# Designing an antibody Fv against rubrerythrin

Target, rubrerythrin from the Terrabacteria group: MSTARNSVDKKLLEILEEAIEREQLSQQRYALGASLAIDPEVKEMFLRLVEDEMNHERILRGRLVALKERQGS

Starting Fv, numbered sequentially along each chain: VH: EVQLQESGPSLVKPSQTLSLTCSVTGDSSSFYKENWIRKFPGNKLEYMGYILLPGLTAYNPSLESRISITRDTSKNQYYLQLNSVTTEDTATYFCARKDLRDDHLYWGQGTTLTVSS VL: QAVVTQESALTTSPGETVTLTCRSSTGAVTNNHQANWVQEKPDHLFTGLIGGTSNRLPGVPARFSGSLIGDKAALTITGAQTEDEAIYFCALKINILWVFGGGTKLTVL

The predicted pose of the binder on its target:
Amino acid sequence: MSTARNSVDKKLLEILEEAIEREQLSQQRYALGASLAIDPEVKEMFLRLVEDEMNHERILRGRLVALKERQGS
Amino acid sequence: EVQLQESGPSLVKPSQTLSLTCSVTGDSSSFYKENWIRKFPGNKLEYMGYILLPGLTAYNPSLESRISITRDTSKNQYYLQLNSVTTEDTATYFCARKDLRDDHLYWGQGTTLTVSS
Amino acid sequence: QAVVTQESALTTSPGETVTLTCRSSTGAVTNNHQANWVQEKPDHLFTGLIGGTSNRLPGVPARFSGSLIGDKAALTITGAQTEDEAIYFCALKINILWVFGGGTKLTVL
Repeated sequence: MSTARNSVDKKLLEILEEAIEREQLSQQRYALGASLAIDPEVKEMFLRLVEDEMNHERILRGRLVALKERQGS
Repeated sequence: EVQLQESGPSLVKPSQTLSLTCSVTGDSSSFYKENWIRKFPGNKLEYMGYILLPGLTAYNPSLESRISITRDTSKNQYYLQLNSVTTEDTATYFCARKDLRDDHLYWGQGTTLTVSS
Repeated sequence: QAVVTQESALTTSPGETVTLTCRSSTGAVTNNHQANWVQEKPDHLFTGLIGGTSNRLPGVPARFSGSLIGDKAALTITGAQTEDEAIYFCALKINILWVFGGGTKLTVL
């Protein structure tokens, strides 16, 4: 059980870390879109998307911390 | 508890650049919109702009040619520069941090800056 | 150029309910404007009260509530207290930036 749980938790850590990186890449892409936009409505859309992806990253990092604390116990 | 403290000069001469620092304690994460707001004599508030990520800013159009907001995540600080100041830029300057998740706005103490010869 | 308008002054008494309003020159205030209410007390003491139209911020007394009433954002103080005497600013998100109202001076007698 604990060996199987540790193996599952290691895979979950990998998935979370990959998801965090994907969220950061999306932020960079949307930030570029915001910087290129001339139309204020398009710029606002990209800025909102950056905010949304930052909130997603915060959630994922919270889960990552919780999973690491479980492994340390 | 998040705390914000403005620092910088209290007096700047016309045509110079004002530079202010906002130092944040209590939460070092980057999940905030970092804002500058000023209050003029006569109690009128003006929103100046924000920074969300390095290089990703939005500015009040009336200031866009003169303003720069930057941040240093490693120091948990963000900065305001306003170029070519005049006496009309005399105000109390506040930094304010907005949590992206819960709409809470944490205000600094304010620092009064006078533009005078 | 968007203008946000508030009552310049209101007077109330302890225990009374008072409502402050916030109007936009661009049209009806909606939840997309994310109305914020901020209290200013002496010595530039700014305290956030309400964000996102109706979300009371941590540590803010329950007597403060935010809503939309007709075409305006509103801050309601149910059972005003003498310590509520202050200047109240609203801010509306218009496009990508915030526009502040002129503030309402609330007197509690």

All structures and binding outcomes here are computational predictions, and none has been measured.

## CDR-H1 and its companion loops

Problem: Is the mutant with VH Ser30Trp, Phe31Tyr and Leu56Met plus VL Ile96Tyr predicted to improve on the starting design?

Solution: No, it is a step backward. Originally, VH Phe31 lies against target Met54, Glu57, Arg58 and Arg61, while VH Leu56 and VL Ile96 both meet target Leu47. The larger rings may crowd these helical surfaces, but the mutant has no reliable pose to confirm it.

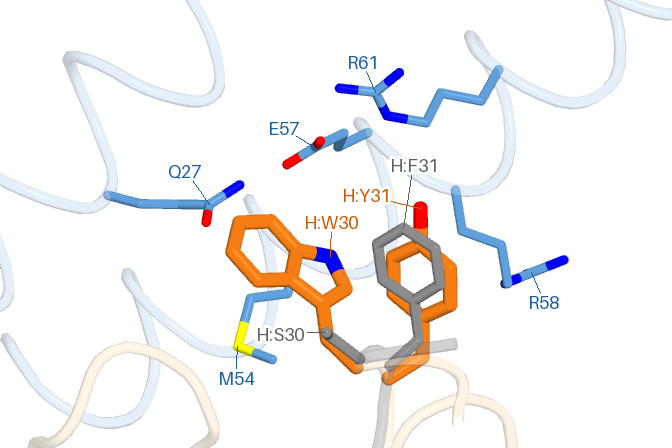
VH Phe31Tyr and Ser30Trp near target Met54, Glu57, Arg58 and Arg61, with old side chains gray, new ones orange and target residues blue. Here and below, any dashes link polar atoms that lie close in one sampled model; the text follows the consensus of the predictions, so the two can differ.

Problem: With VH Ser30Tyr, Leu53Asp and Arg101Phe plus VL Ile96Val, would the modelled binder hold the target more firmly?

Solution: No, less firmly. VH Leu53 rests on target Met54, and aspartate puts a charge at that greasy contact. This could outweigh removing VH Arg101's positive charge from beside target Arg58, though the new placement is uncertain.

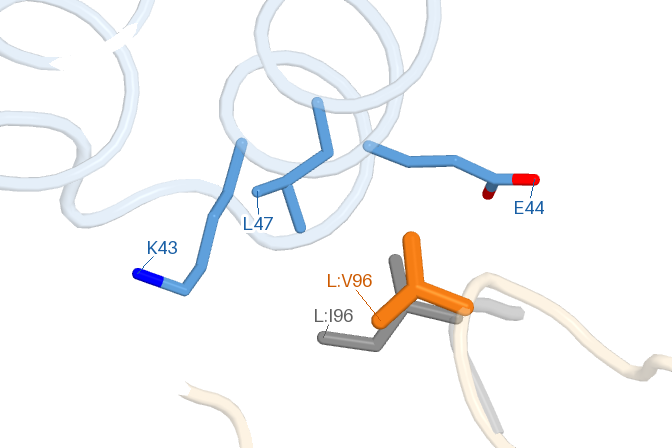
VL Ile96Val, overlaid on the earlier pose, beside target Lys43, Glu44 and Leu47.

Problem: For predicted binding, is VH Phe31Glu, Leu52Tyr and Leu100Pro with VL Ile96Lys an upgrade or a downgrade?

Solution: A downgrade. Four hydrophobic contact residues change at once, two becoming charged, and no convincing complex emerges. Proline also lacks a backbone NH, which might disturb the backbone hydrogen bond from VH Leu100 to target Asn55.

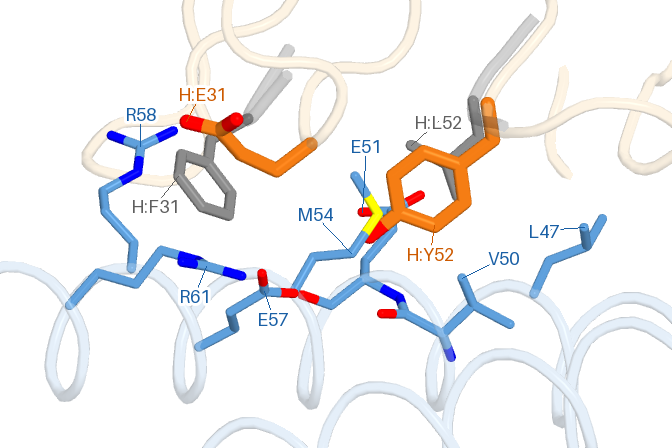
VH Phe31Glu and Leu52Tyr, overlaid on the earlier pose, near target Val50, Glu51, Met54 and Arg58.

## Around VH position 31

Problem: How does computed binding shift, if at all, with VH Phe31Asn and Leu56Val?

Solution: It stays about level. VH Asn31 gives up most of the ring's contacts but still touches target Arg58 and hydrogen-bonds to target Asn55. VH Val56 keeps leucine's partners, target Ala31, Leu47 and Val50. Other contacts disappear, including VH Asp99's salt bridge to target Arg58, so the contacts alone do not explain the tie. The starting design remains the running best.

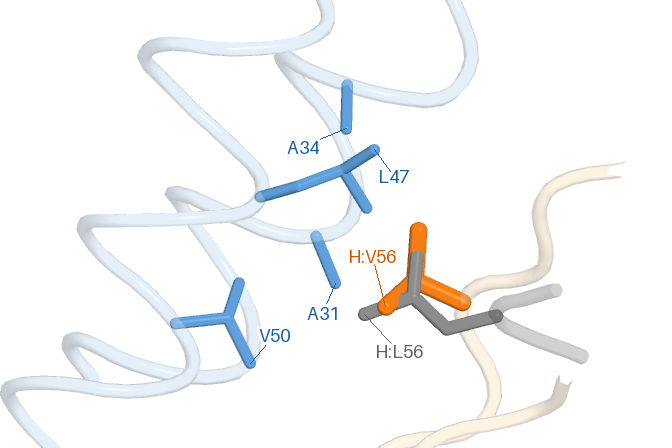
VH Leu56Val among target Ala31, Ala34, Leu47 and Val50.

Problem: Is VH Phe31Gln with Leu52Ala predicted to improve on the running best?

Solution: No, it falls behind. VH Leu52 covers target Val50, Glu51 and Met54, and alanine probably cannot reach as far. With the ring also gone, both sides of target Met54 may lose cover, although the model cannot settle on a pose.

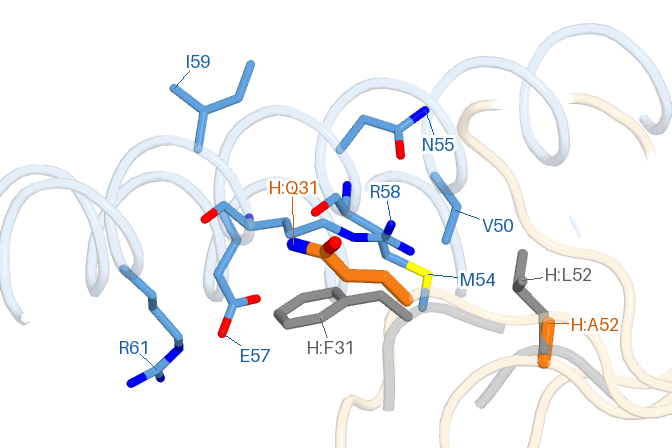
VH Phe31Gln and Leu52Ala, overlaid on the earlier pose, near target Val50, Met54 and Arg58.

Problem: Would VH Phe31Arg and Asp99Tyr give a firmer predicted hold?

Solution: No, a looser one, with no dependable docking. The pair removes the acid that bridges to target Arg58 and adds a positive charge near target Arg58 and Arg61. Repulsion is a plausible cause.

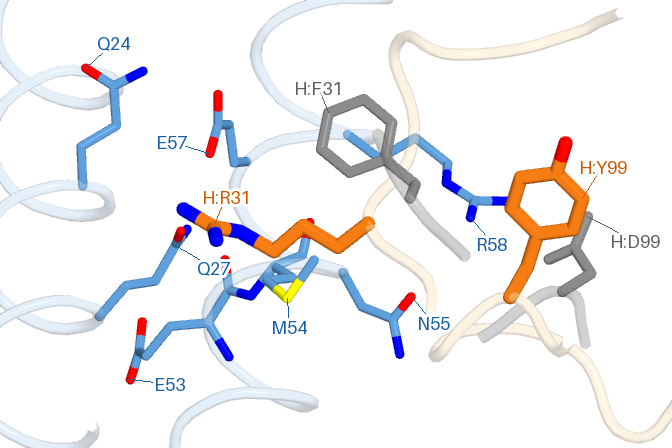
VH Phe31Arg and Asp99Tyr, overlaid on the earlier pose, near target Met54, Glu57 and Arg58.

## Around target Met54

Problem: Is VH Ser30Tyr with Arg101Thr a predicted upgrade or downgrade?

Solution: A downgrade. VH Ser30 only grazes target Met54, while VH Arg101 leans on target Arg58 despite their like charges. Tyrosine may not fit, or threonine may be too short to keep that contact. The uncertain structure cannot distinguish these explanations.

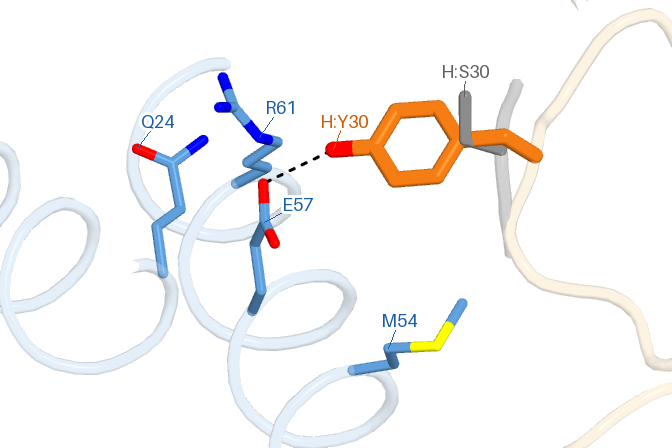
VH Ser30Tyr near target Gln24, Met54, Glu57 and Arg61.

Problem: Which way does modelled binding move with VH Leu52Asn and VL Asn95Arg?

Solution: Downward, and the Fv finds no clear position. Asparagine is near leucine's size but polar, probably a poor match for target Val50 and Met54. VL Asn95 only brushes target Glu44, and an arginine that could in principle pair with it does not rescue the mutant.

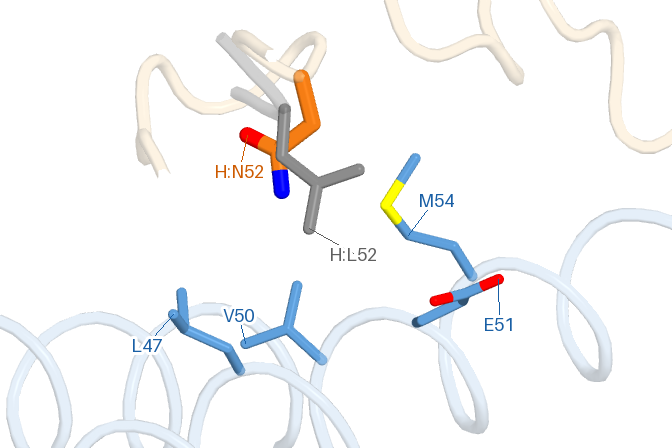
VH Leu52Asn beside target Leu47, Val50, Glu51 and Met54.

Problem: Are VH Phe31Leu and Leu100Phe together predicted to be an improvement?

Solution: No, a step backward. Both old residues touch target Met54, and both replacements remain hydrophobic, so shape may matter here as well as greasiness. The new contacts cannot be read reliably.

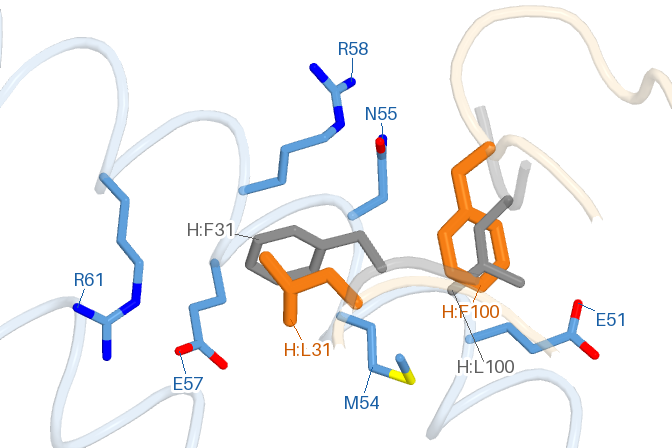
VH Phe31Leu and Leu100Phe near target Glu51, Met54, Asn55 and Arg58.

## CDR-H3 and its surroundings

Problem: With VH Pro54Leu, Leu100Met and Arg101Glu plus VL Ile96Val, would the predicted hold be firmer?

Solution: Yes, and this mutant becomes the running best. VH Glu101 still lies against target Arg58, now with the opposite charge, which plausibly relieves repulsion. Flexible VH Met100 fits against target Met54 and Asn55, where leucine touched Glu51 and Met54 and made a backbone hydrogen bond to Asn55. VH Leu54 grazes target Gln27 and Ala31, whereas proline had no steady partner. VL Val96 keeps target Leu47 and trades Lys43 and Glu44 for Arg48.

Elsewhere, VL Lys93 gains a salt bridge to target Glu51, and VL Asn95 settles against target Glu44. VH Phe31 loses target Met54 and its backbone bond to Arg58, and VH Leu52 loses target Val50. No single mutation can take the credit.

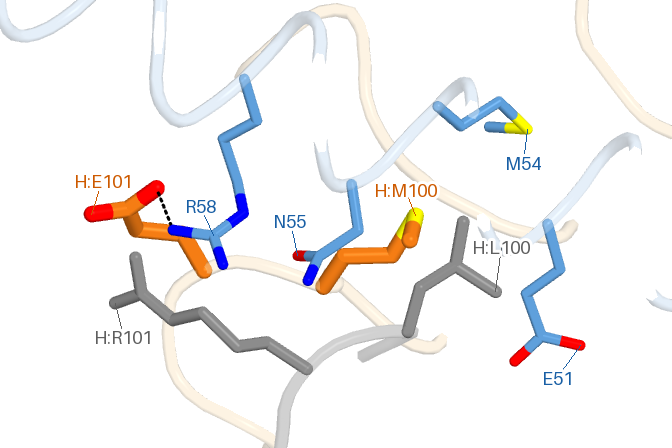
VH Leu100Met and Arg101Glu beside target Glu51, Met54, Asn55 and Arg58.

Problem: Is VH Phe31Tyr, Met100Leu and Asp102Thr with VL Asn95Ser an upgrade or a downgrade in predicted binding?

Solution: A large downgrade. The mutations alter VH Phe31 at target Glu57, Arg58 and Arg61, VH Met100 at target Met54 and Asn55, and VL Asn95's hydrogen bond to target Glu44. VH Asp102 has no steady contact but might support its loop. Without a trustworthy pose, the cause remains open.

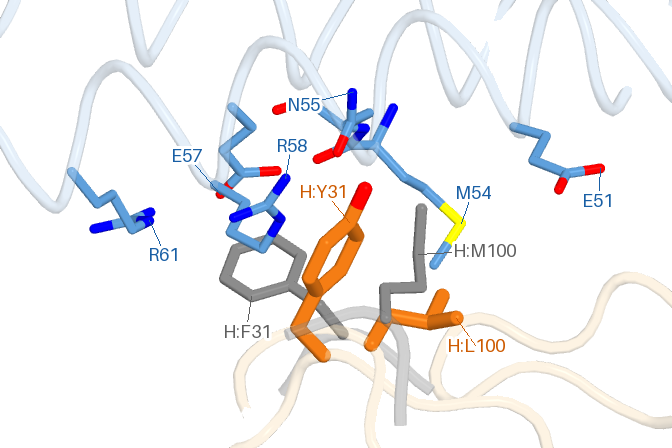
VH Phe31Tyr and Met100Leu, overlaid on the earlier pose, near target Met54, Asn55, Arg58 and Arg61.

Problem: How does computed binding shift with VH Phe31Thr, Tyr50Glu and Met100Trp plus VL Val96Tyr?

Solution: Sharply downward, with no well-defined complex. Bulky rings replace VH Met100 by target Met54 and VL Val96 by target Leu47 and Arg48, perhaps overfilling both sites. An acid also replaces VH Tyr50, which skims hydrophobic target Leu47.

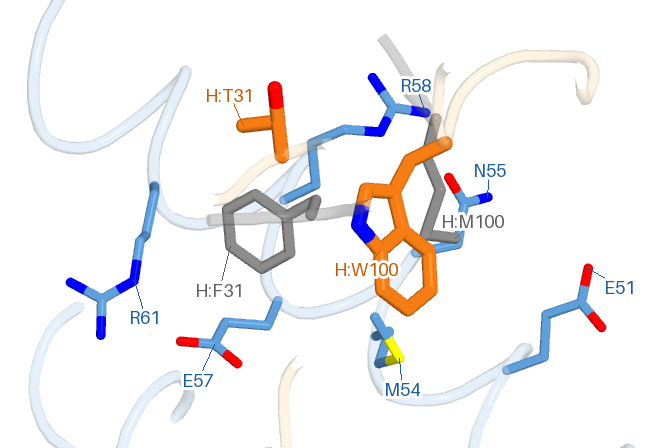
VH Met100Trp and Phe31Thr, overlaid on the earlier pose, near target Met54, Asn55 and Arg58.

## CDR-H2 and CDR-L3

Problem: Is VH Leu56Val with VL Asn95Ser predicted to improve on the running best?

Solution: Yes, and both mutations carry forward. VH Val56 keeps target Ala31 but lets go of Leu47 and Val50. VL Ser95 preserves the hydrogen bond to target Glu44 without asparagine's packing. These reduced contacts do not explain the gain. Each mutation has already appeared in an unsuccessful mutant, so context seems to matter.

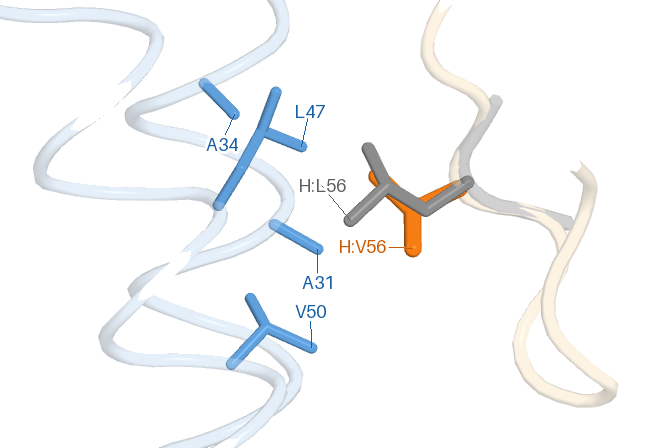
VH Leu56Val beside target Ala31, Leu47 and Val50.

Problem: Would VH Tyr50Asp and VL Lys93Arg make the modelled grip firmer?

Solution: No, far weaker, and the binding position becomes unclear. Arginine retains VL Lys93's charge but may not reproduce the geometry of its salt bridge to target Glu51. Aspartate again brings an acid near target Leu47, and losing the VH Tyr50 ring might also unsettle the Fv itself.

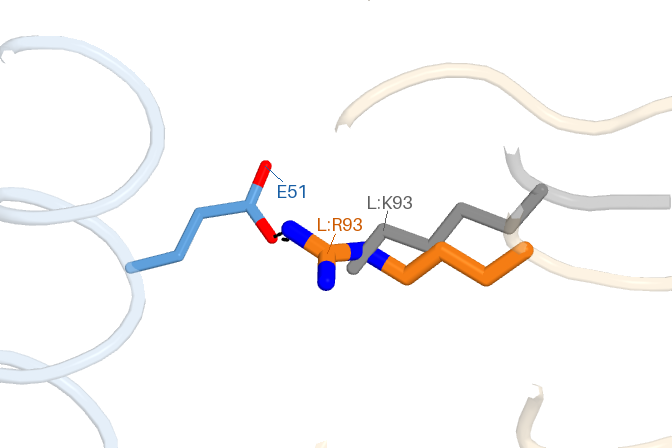
VL Lys93Arg beside target Glu51.

Problem: For predicted binding, is VH Leu52Ile with VL Leu97Arg an upgrade or a downgrade?

Solution: A large upgrade, and the new running best. VH Ile52 rests on target Met54 as leucine did. VL Leu97 had no steady partner, whereas arginine forms a salt bridge with target Glu44. VL Ser95 now packs against that glutamate too, and VH Ala58 meets target Leu47. The bridge is a tempting explanation, but neither mutation is tested alone.

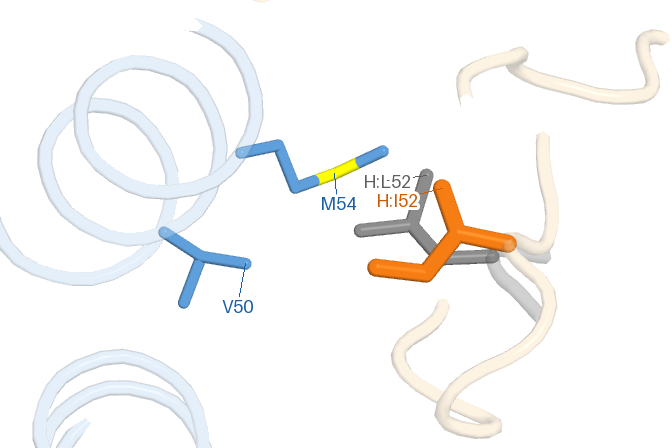
VH Leu52Ile beside target Val50 and Met54.

## The whole interface

This last mutant is the overall best, predicted to bind far better than the start, with moderate confidence in its interface. It carries VH Leu52Ile, Pro54Leu, Leu56Val, Leu100Met and Arg101Glu, and VL Asn95Ser, Ile96Val and Leu97Arg.

Final sequences: VH: EVQLQESGPSLVKPSQTLSLTCSVTGDSSSFYKENWIRKFPGNKLEYMGYIILLGVTAYNPSLESRISITRDTSKNQYYLQLNSVTTEDTATYFCARKDMEDDHLYWGQGTTLTVSS VL: QAVVTQESALTTSPGETVTLTCRSSTGAVTNNHQANWVQEKPDHLFTGLIGGTSNRLPGVPARFSGSLIGDKAALTITGAQTEDEAIYFCALKISVRWVFGGGTKLTVL

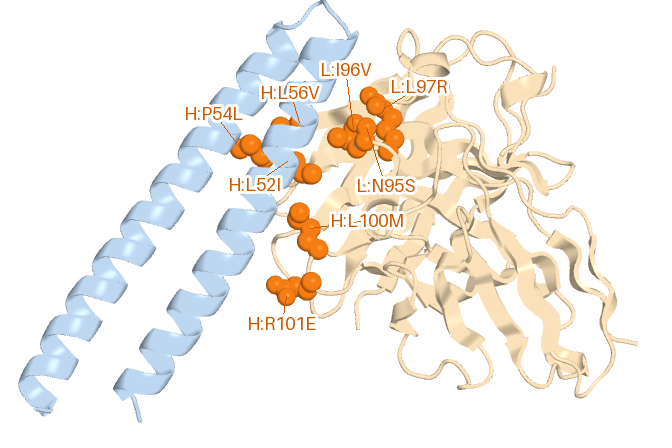
The final complex, with the target pale blue, the binder pale orange and side chains that differ from the start as orange spheres.

The predictions favor medium or small hydrophobic side chains along the target's helices. VH Ile52 and Met100 cover target Met54, VH Ala58 and VL Val96 meet target Leu47, VH Val56 touches target Ala31, and VH Leu54 lies on target Gln27 and Gln28. Phenylalanine at VH 31 spans target Glu57, Arg58 and Arg61, although a mutant with asparagine there holds level.

Around this packing, they favor complementary charges. VH Glu101 forms a salt bridge with target Arg58 in the final model, VH Lys33 and VL Lys93 pair with target Glu51, and VL Arg97 pairs with target Glu44. Small, polar VL Ser95 hydrogen-bonds to target Glu44 and Arg48.

With the caution that every mutant combines changes, the predictions argue against aromatic rings at VH 30, VH 100 or VL 96, acids at VH 50, polar or very small residues at VH 52, and added positive charge facing target Arg58.